The target was a tail assembly protein.

Target sequence: MIITTKDLQPVSYCARGARRWFAEHGLDWSKFVFEGLPEEDILATGDPMAIKLVEEARRRAAEEDK

Starting nanobody (VHH), numbered sequentially along the chain: EVQLAESGGGLVEPGGSLRLSCAASGRTSSIEIMGWGRQAPGKQRELVATIYNDGVTEYVDSVKGRFTISRDNAKNTVYLQMNSLKPEDTAVYYCNALYIDSRGRYEVSWGQGTQVTVSS

Folding the sequences together gives this model.
């Protein structure tokens, strides 16, 4: 599943904090923003925030199938 | 919210140069990323160059050393200087931006595109 910025929560520090989090875990922030990243790459970080992001994306996708 | 207007495309011989411009309008103070993507016929769109609001730049490997992205903050305009152009650089080039809208949400804009053709 492809994860995008639509799956982030909008808070005052989201973009700067998210960019730093991506860099710290070796994830391509610009690719995420403009193309999205596979959930496997995000989950490979092992970070609880990656799990939350992917779980929100999965929940949103399941709602759209209804 | 943010609109993007590209210019500077055209036809050029291999080894030539072009400079693309992208002017942003609307909620330009909330832009955090600007950059360029391209789509060649029959291929998926790919990112080419990105510039962040702190001045950091990123490039796809195939253009490193040949393309330079820059930004004029006073004009809210980004440029792509393309040198040593090759036929494989032929594509429609799209400007892109990430910004935060009036509701505090992330939004991505893409321009309409400008054609770059590199051929003998």
């Amino acid at each position: 599943m492809i994860i995008t910025t639509k799956d982030l929560q909008p808070v005052s520090y989201c973009a700067r904090g998210a960019r730093r989090w991506f860099a710290e875990h070796g994830l391509d922030w610009s690719k995420f923003v403009f193309e999205g990243l596979p959930e496997e790459d995000i989950l490979a970080t092992g970070d609880p925030m990656a799990i939350k992001l992917v779980e929100e994306a999965r929940r949103r996708a399941a709602e759209e199938d209804k | 919210e943010v609109q993007l207007a590209e210019s500077g495309g055209g036809l050029v011989e291999p080894g030539g140069s072009l400079r693309l411009s992208c002017a942003a309008s609307g909620r330009t103070s909330s832009i955090e990323i600007m950059g360029w993507g391209r789509q060649a016929p029959g291929k998926q769109r790919e990112l080419v160059a990105t510039i962040y609001n702190d001045g950091v730049t990123e490039y796809v490997d195939s253009v490193k050393g040949r393309f330079t992205i820059s930004r004029d903050n006073a004009k809210n305009t980004v440029y792509l200087q393309m040198n040593s152009l090759k036929p494989e650089d032929t594509a429609v080039y799209y400007c892109n931006a990430l910004y935060i809208d009036s509701r505090g949400r992330y939004e991505v804009s893409w321009g309409q595109g400008t054609q770059v053709t590199v051929s003998s």

All structures were predicted, and every statement on binding rests on a computed assessment of their interfaces rather than on measurement.

## Mutant 1

The starting nanobody, the first reference, received Glu58→Lys/Leu98→Phe. Glu58 in CDR2 had hydrogen-bonded to target Ser30, and Leu98 in CDR3 had rested against target Val33.

The pair was predicted to boost binding greatly, and the mutant became the reference. Lys58 made no stable contact, whereas Phe98 reached target Thr5, Ala15, Val33 and Phe34. Binder Gly104 and Tyr106 also gained contacts with target Gln9. The larger ring probably filled this mostly nonpolar surface better, although neither mutation was tested alone.

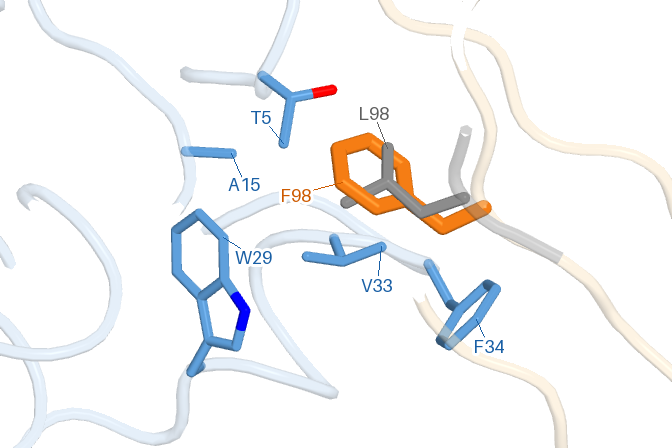
Leu98→Phe beside target Thr5, Ala15, Trp29, Val33 and Phe34, with the old side chain gray, the new one orange and target residues blue. In every panel, a dashed line is a polar contact in that particular model; some don't hold up in repeat predictions, and the text doesn't count them.

## Mutant 2

This mutant combined Ile33→Trp/Asp54→Asn/Phe98→Met/Glu107→Gln. Ile33 in CDR1 had shared target Val33 and Phe34 with binder Phe98, while Asp54 in CDR2 and Glu107 in CDR3 had formed salt bridges with target Arg19 and Lys6, respectively.

Predicted binding was sharply diminished. No reliable pose emerged, so new contacts could not be assigned. Neutralizing both acids while reshaping the hydrophobic contact may have been too disruptive.

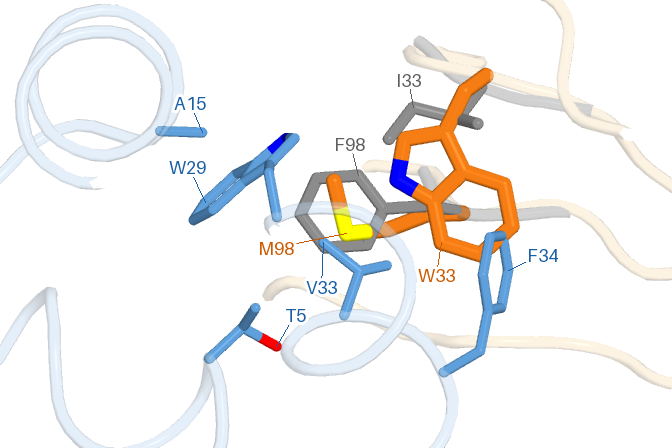
Phe98→Met and Ile33→Trp, overlaid on the reference pose, with target Thr5, Ala15, Trp29, Val33 and Phe34.

## Mutant 3

Ile33→Leu/Asp54→Gly/Ile100→Pro/Arg105→Tyr spanned all three CDRs. Ile33 had lain against target Val33 and Phe34, and Asp54 had paired with target Arg19. In CDR3, Ile100 had lacked a stable partner and Arg105 had grazed target Gln9.

The set was predicted to diminish binding severely, and the nanobody could not be placed with confidence. Glycine cannot supply the salt bridge, and both it and proline may have altered the loop conformations.

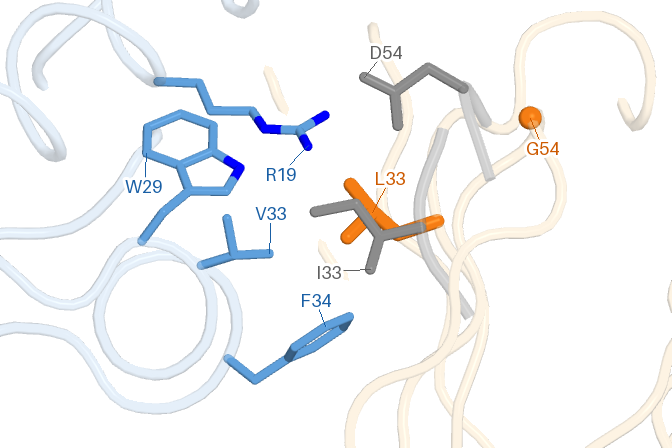
Ile33→Leu and Asp54→Gly with target Arg19, Trp29, Val33 and Phe34.

## Mutant 4

Ile33→Tyr/Tyr106→Asn changed two packing residues. Ile33 had contacted target Val33 and Phe34. Tyr106 in CDR3 had lain across target Thr5, Leu8, Gln9 and Ala15, hydrogen-bonding to the backbone of the last.

Modelled binding was greatly diminished, with no dependable pose. Asparagine was probably too short and polar to cover the same surface, and tyrosine may have crowded position 33.

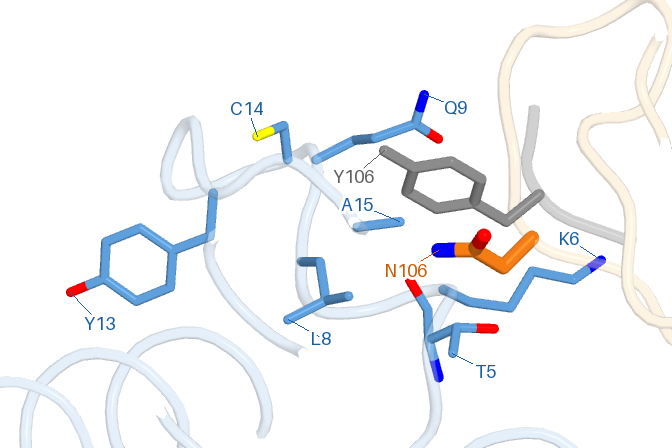
Tyr106→Asn, overlaid on the reference pose, near target Thr5, Leu8, Gln9 and Ala15.

## Mutant 5

The mutations were Glu32→Val/Asp54→Arg/Tyr106→His/Glu107→Gln. Glu32 in CDR1 had brushed target Ala15, and Tyr106 had covered the patch around target Leu8. Asp54 and Glu107 had paired with target Arg19 and Lys6.

Together they were predicted to diminish binding strongly. The binding mode was unresolved, but charge reversal beside target Arg19 could have turned attraction into repulsion, and histidine offered less nonpolar surface than tyrosine.

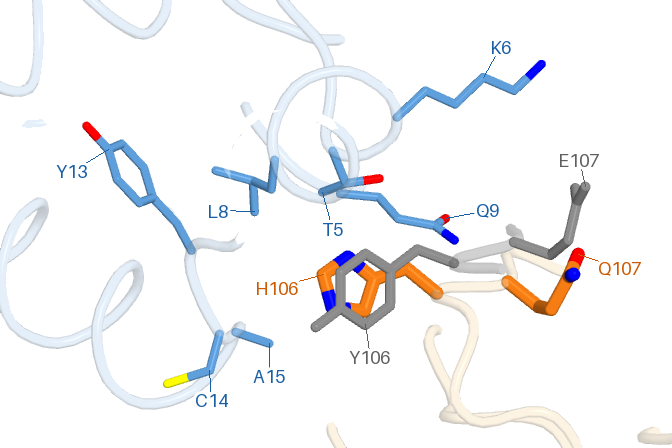
Tyr106→His and Glu107→Gln near target Thr5, Lys6, Leu8, Gln9 and Ala15.

## Mutant 6

Thr50→Glu/Asn96→His/Gly104→Ser/Tyr106→Phe altered CDR2 and CDR3. Thr50 had touched target Ser30, and Asn96 target Phe34. The Gly104 backbone had hydrogen-bonded to target Gln9, and Tyr106 to the backbone of target Ala15.

The combination greatly diminished predicted binding, and the pose shifted. Glu50 gained a salt bridge to target Arg19 and a hydrogen bond to target Trp29, while Phe106 moved toward target Pro10, Tyr13 and Cys14. However, both earlier hydrogen bonds disappeared, His96 had no stable partner, and binder Ile33 left target Val33 and Phe34. The new polar contacts apparently did not repay those losses.

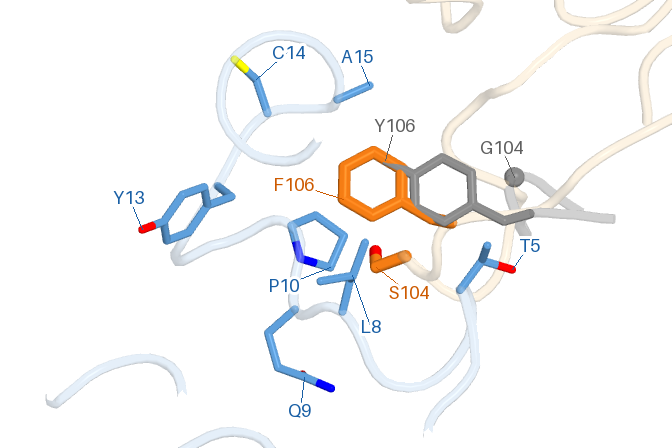
Tyr106→Phe and Gly104→Ser near target Leu8, Gln9, Pro10, Tyr13, Cys14 and Ala15.

## Mutant 7

Asn96→Asp/Tyr106→Arg introduced two charges into CDR3. Asn96 had rested on target Phe34, and Tyr106 on target Thr5, Leu8, Gln9 and Ala15.

Binding was predicted to diminish steeply, and no trustworthy pose was found. Both charges may have had to shed water against largely nonpolar surfaces without a compensating partner.

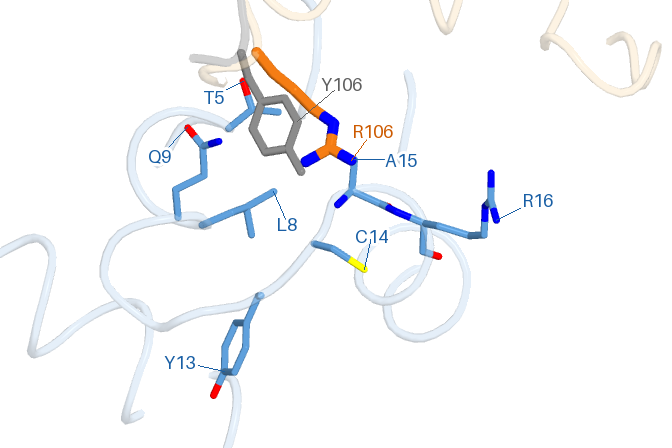
Tyr106→Arg, overlaid on the reference pose, near target Thr5, Leu8, Gln9, Ala15 and Arg16.

## Mutant 8

Asn96→Tyr/Ala97→Pro/Gly104→Glu/Arg105→Leu lay wholly within CDR3. Asn96 and, marginally, Ala97 had contacted target Phe34. Gly104 had made a backbone hydrogen bond to target Gln9, which Arg105 had only skimmed.

These mutations were predicted to diminish binding greatly and left the pose uncertain. A bulky ring followed by proline may have distorted the base of the loop, and replacing glycine may have restricted its backbone further along.

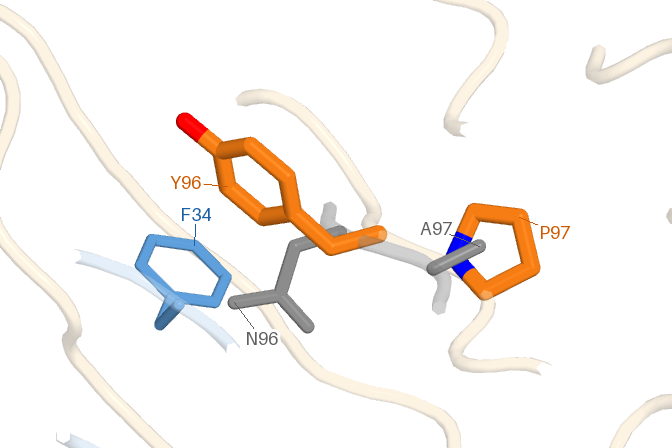
Asn96→Tyr and Ala97→Pro beside target Phe34.

## Mutant 9

Next came Ile33→Met/Tyr52→Phe/Glu107→Gln/Val108→Ile. Ile33 and the CDR3 residue Val108 had each contacted target Val33 and Phe34. Tyr52 in CDR2 had lain against target Arg19 and Trp29, and Glu107 had paired with target Lys6.

The mutant was predicted to diminish binding, so the reference stood. Phe52 preserved the packing, and Gln107 replaced the salt bridge with a hydrogen bond. Met33 and Ile108 both kept target Val33 but lost target Phe34, suggesting that shape mattered there as well as hydrophobicity.

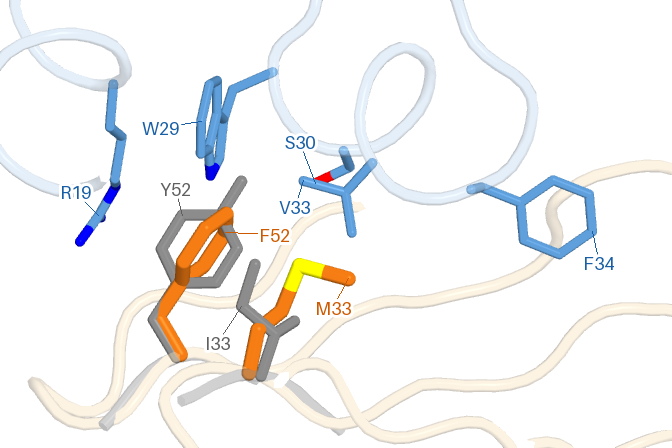
Tyr52→Phe and Ile33→Met with target Arg19, Trp29, Ser30, Val33 and Phe34.

## Mutant 10

Glu32→Leu/Val56→Thr/Arg105→Leu changed one residue in each CDR. The old side chains had made only glancing contact with target Ala15, Arg19 and Gln9, respectively.

The three were predicted to boost binding and were carried forward in the new reference. Each new side chain kept the same marginal contact, so the contacts did not explain the gain.

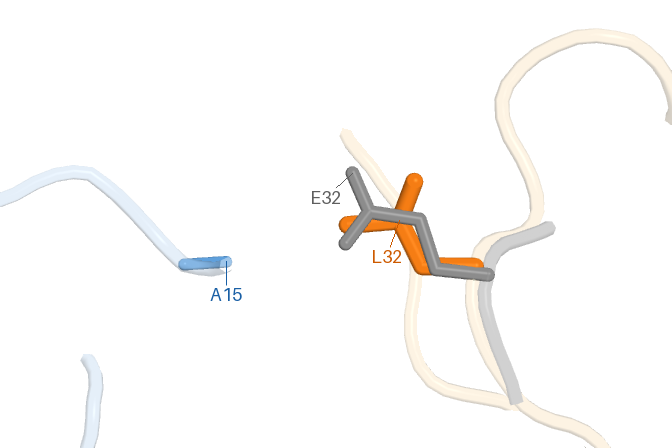
Glu32→Leu beside target Ala15.

## Mutant 11

Asp54→Gly/Tyr106→Phe was made on this reference. Asp54 had paired with target Arg19. Besides packing, Tyr106 had hydrogen-bonded to the backbone of target Ala15 and, through its own backbone, to target Lys6 and Gln9.

Computed binding was greatly diminished. Gly54 had no stable contact, and Phe106 kept the packing but, of the hydrogen bonds, only that to target Gln9. Binder Phe98 also lost target Ala15. Removing the salt bridge and hydrogen bonds with no polar replacement was a plausible cause, although the two mutations could not be separated.

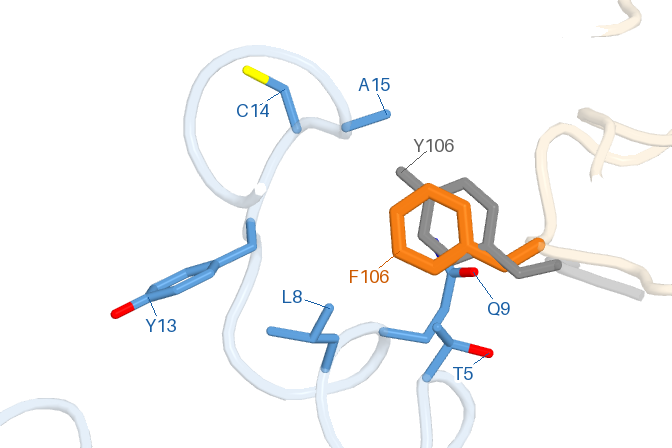
Tyr106→Phe with target Thr5, Leu8, Gln9, Tyr13, Cys14 and Ala15.

## Mutant 12

This mutant carried Asn53→Asp/Thr57→Leu/Tyr106→Met/Glu107→Gln. Asn53 and Thr57 in CDR2 had lacked stable contacts. Tyr106 had covered target Thr5, Leu8, Gln9 and Ala15, and Glu107 had paired with target Lys6.

A boost in binding was predicted, and all four mutations entered the reference. Asp53 formed salt bridges with target Arg16 and Arg19, while Leu57 and Gln107 had no stable partners. Met106 retained packing against target Leu8, Gln9 and Ala15 and the backbone hydrogen bond to Gln9. Binder Tyr52 gained a hydrogen bond to the backbone of target Ser30, and binder Phe98 reached target Trp29. The new salt bridges may have outweighed the polar contacts lost at positions 106 and 107, though no mutation was isolated.

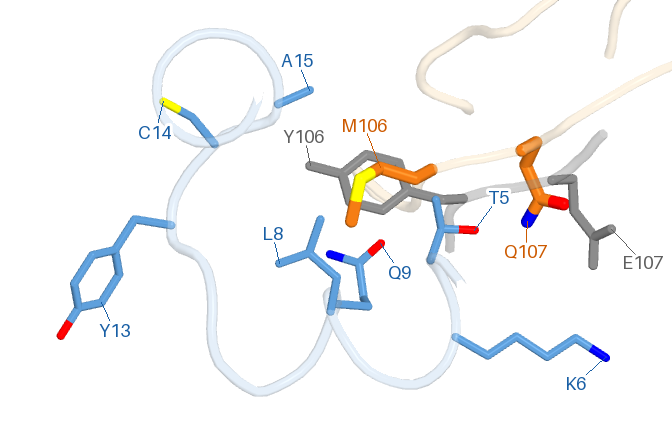
Tyr106→Met and Glu107→Gln near target Thr5, Lys6, Leu8, Gln9 and Ala15.

## Mutant 13

The updated reference received Ile33→Phe/Lys58→Tyr/Leu105→Ser/Val108→Arg. Ile33 had touched target Phe34, Leu105 target Gln9, and Val108 target Val33 and Phe34. Lys58 had by then formed a salt bridge with target Asp28.

The set was predicted to diminish binding sharply, and no pose was well supported. Arginine probably suited the hydrophobic patch poorly, and removing the charge at position 58 may have added to the cost.

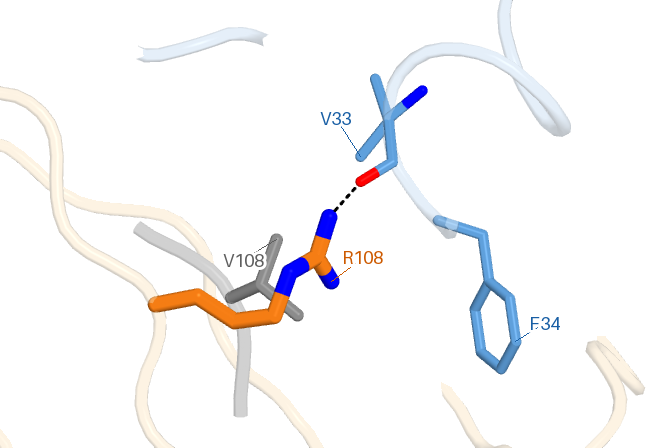
Val108→Arg beside target Val33 and Phe34.

## Mutant 14

Ile33→Leu/Tyr52→Thr/Asp53→Arg/Thr56→Val mainly altered CDR2. Tyr52 had engaged target Arg19, Trp29 and Ser30, and Asp53 had bridged target Arg16 and Arg19. Ile33 had met target Phe34, while Thr56 had grazed target Arg19.

Predicted binding diminished by a wide margin. Leu33 contacted target Ser30, Val33 and Phe34, and Val56 stayed peripheral. However, Thr52 kept only target Arg19, and Arg53 had no stable partner. Losing the aromatic ring and the acid likely outweighed the broader contact at position 33.

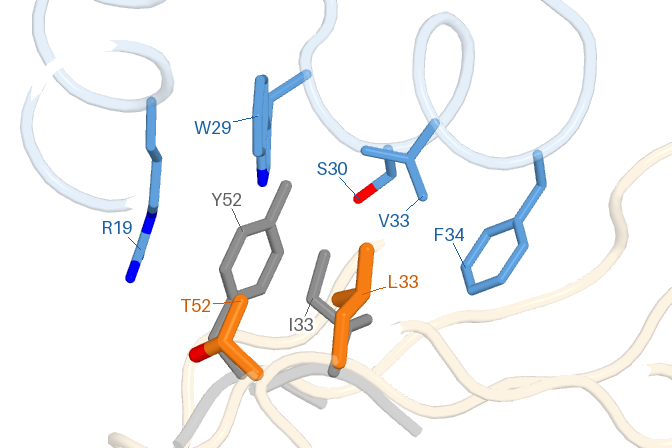
Ile33→Leu and Tyr52→Thr with target Arg19, Trp29, Ser30, Val33 and Phe34.

## Mutant 15

The mutations were Asp54→Ser/Asn96→Tyr/Val108→Met. Asp54 had paired with target Arg19, Asn96 had touched target Phe34, and Val108 had lain against target Val33 and Phe34.

They were predicted to diminish binding severely, leaving the nanobody without a reliable placement. Serine removed the charge, and two larger side chains may have overfilled the space around target Phe34.

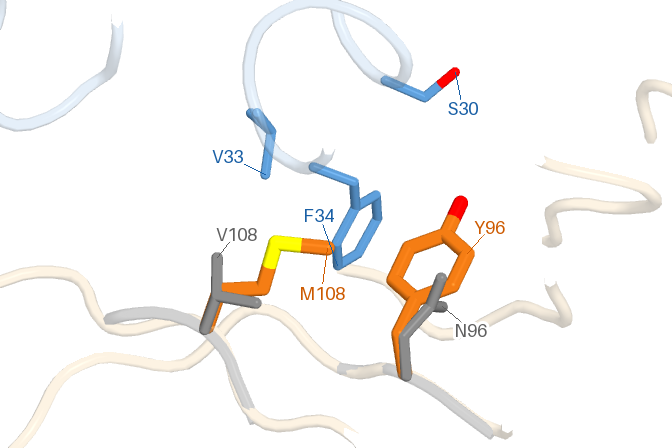
Val108→Met and Asn96→Tyr, overlaid on the reference pose, with target Ser30, Val33 and Phe34.

## Mutant 16

Leu32→Tyr/Thr50→Tyr/Tyr52→His/Leu105→Asp involved all three CDRs. Leu32 had brushed target Ala15 and Arg16, and Thr50 target Ser30. Tyr52 had engaged target Arg19, Trp29 and Ser30, and Leu105 had rested on target Gln9.

Modelled binding was strongly diminished. Tyr32 packed against target Ala15 and Arg16, and Tyr50 against target Phe34, but His52 retained only target Arg19 and Asp105 scarcely reached target Gln9. Binder Asp53 also lost its salt bridge to target Arg19. The added rings apparently could not offset the eroded CDR2 network.

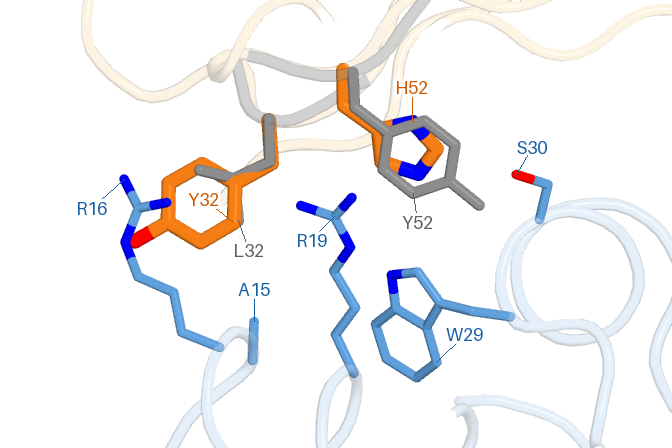
Tyr52→His and Leu32→Tyr with target Ala15, Arg16, Arg19, Trp29 and Ser30.

## Final design and target preferences

Mutant 12 was the best design overall. It was predicted to boost binding greatly over the starting nanobody, and its interface was modelled with moderate confidence. It carried Glu32→Leu/Asn53→Asp/Val56→Thr/Thr57→Leu/Glu58→Lys/Leu98→Phe/Arg105→Leu/Tyr106→Met/Glu107→Gln.

Final sequence: EVQLAESGGGLVEPGGSLRLSCAASGRTSSILIMGWGRQAPGKQRELVATIYDDGTLKYVDSVKGRFTISRDNAKNTVYLQMNSLKPEDTAVYYCNAFYIDSRGLMQVSWGQGTQVTVSS

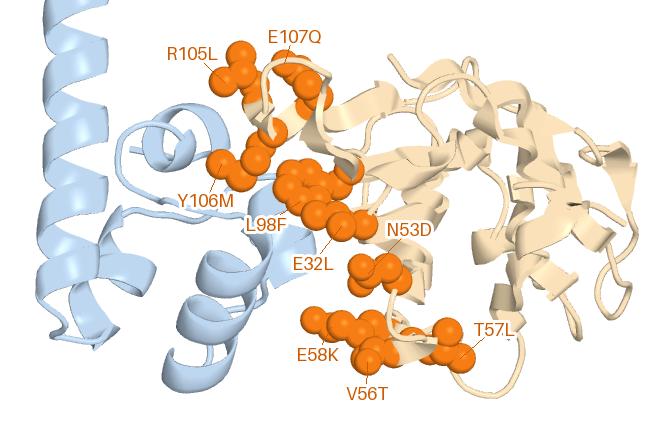
The final complex, with the target pale blue, the binder pale orange and side chains that differ from the start as orange spheres.

Because mutations always came in groups, preferences at single positions remained inferences. The predictions favored close, mostly hydrophobic packing around target Val33 and Phe34, supplied by binder Phe98 with Ile33, Leu47, Asn96, Val108 and Trp110. In CDR2 they favored binder Tyr52 against target Arg19 and Trp29, acids at binder positions 53 and 54 facing the target's Arg16 and Arg19 patch, and binder Lys58 opposite target Asp28. Against target Leu8, Gln9 and Ala15, the favored designs placed a large, uncharged tyrosine or methionine at binder position 106, with Leu105 alongside in the final design. The salt bridge from binder Glu107 appeared dispensable in that design.

The predictions disfavored every mutant that changed binder Ile33, Tyr52, Asp54, Asn96 or Val108, even conservatively, and those carrying asparagine, histidine, arginine or phenylalanine at position 106. They argued for keeping the fit around target Phe34 free of crowding and charge, and against placing positive side chains opposite the target's arginines.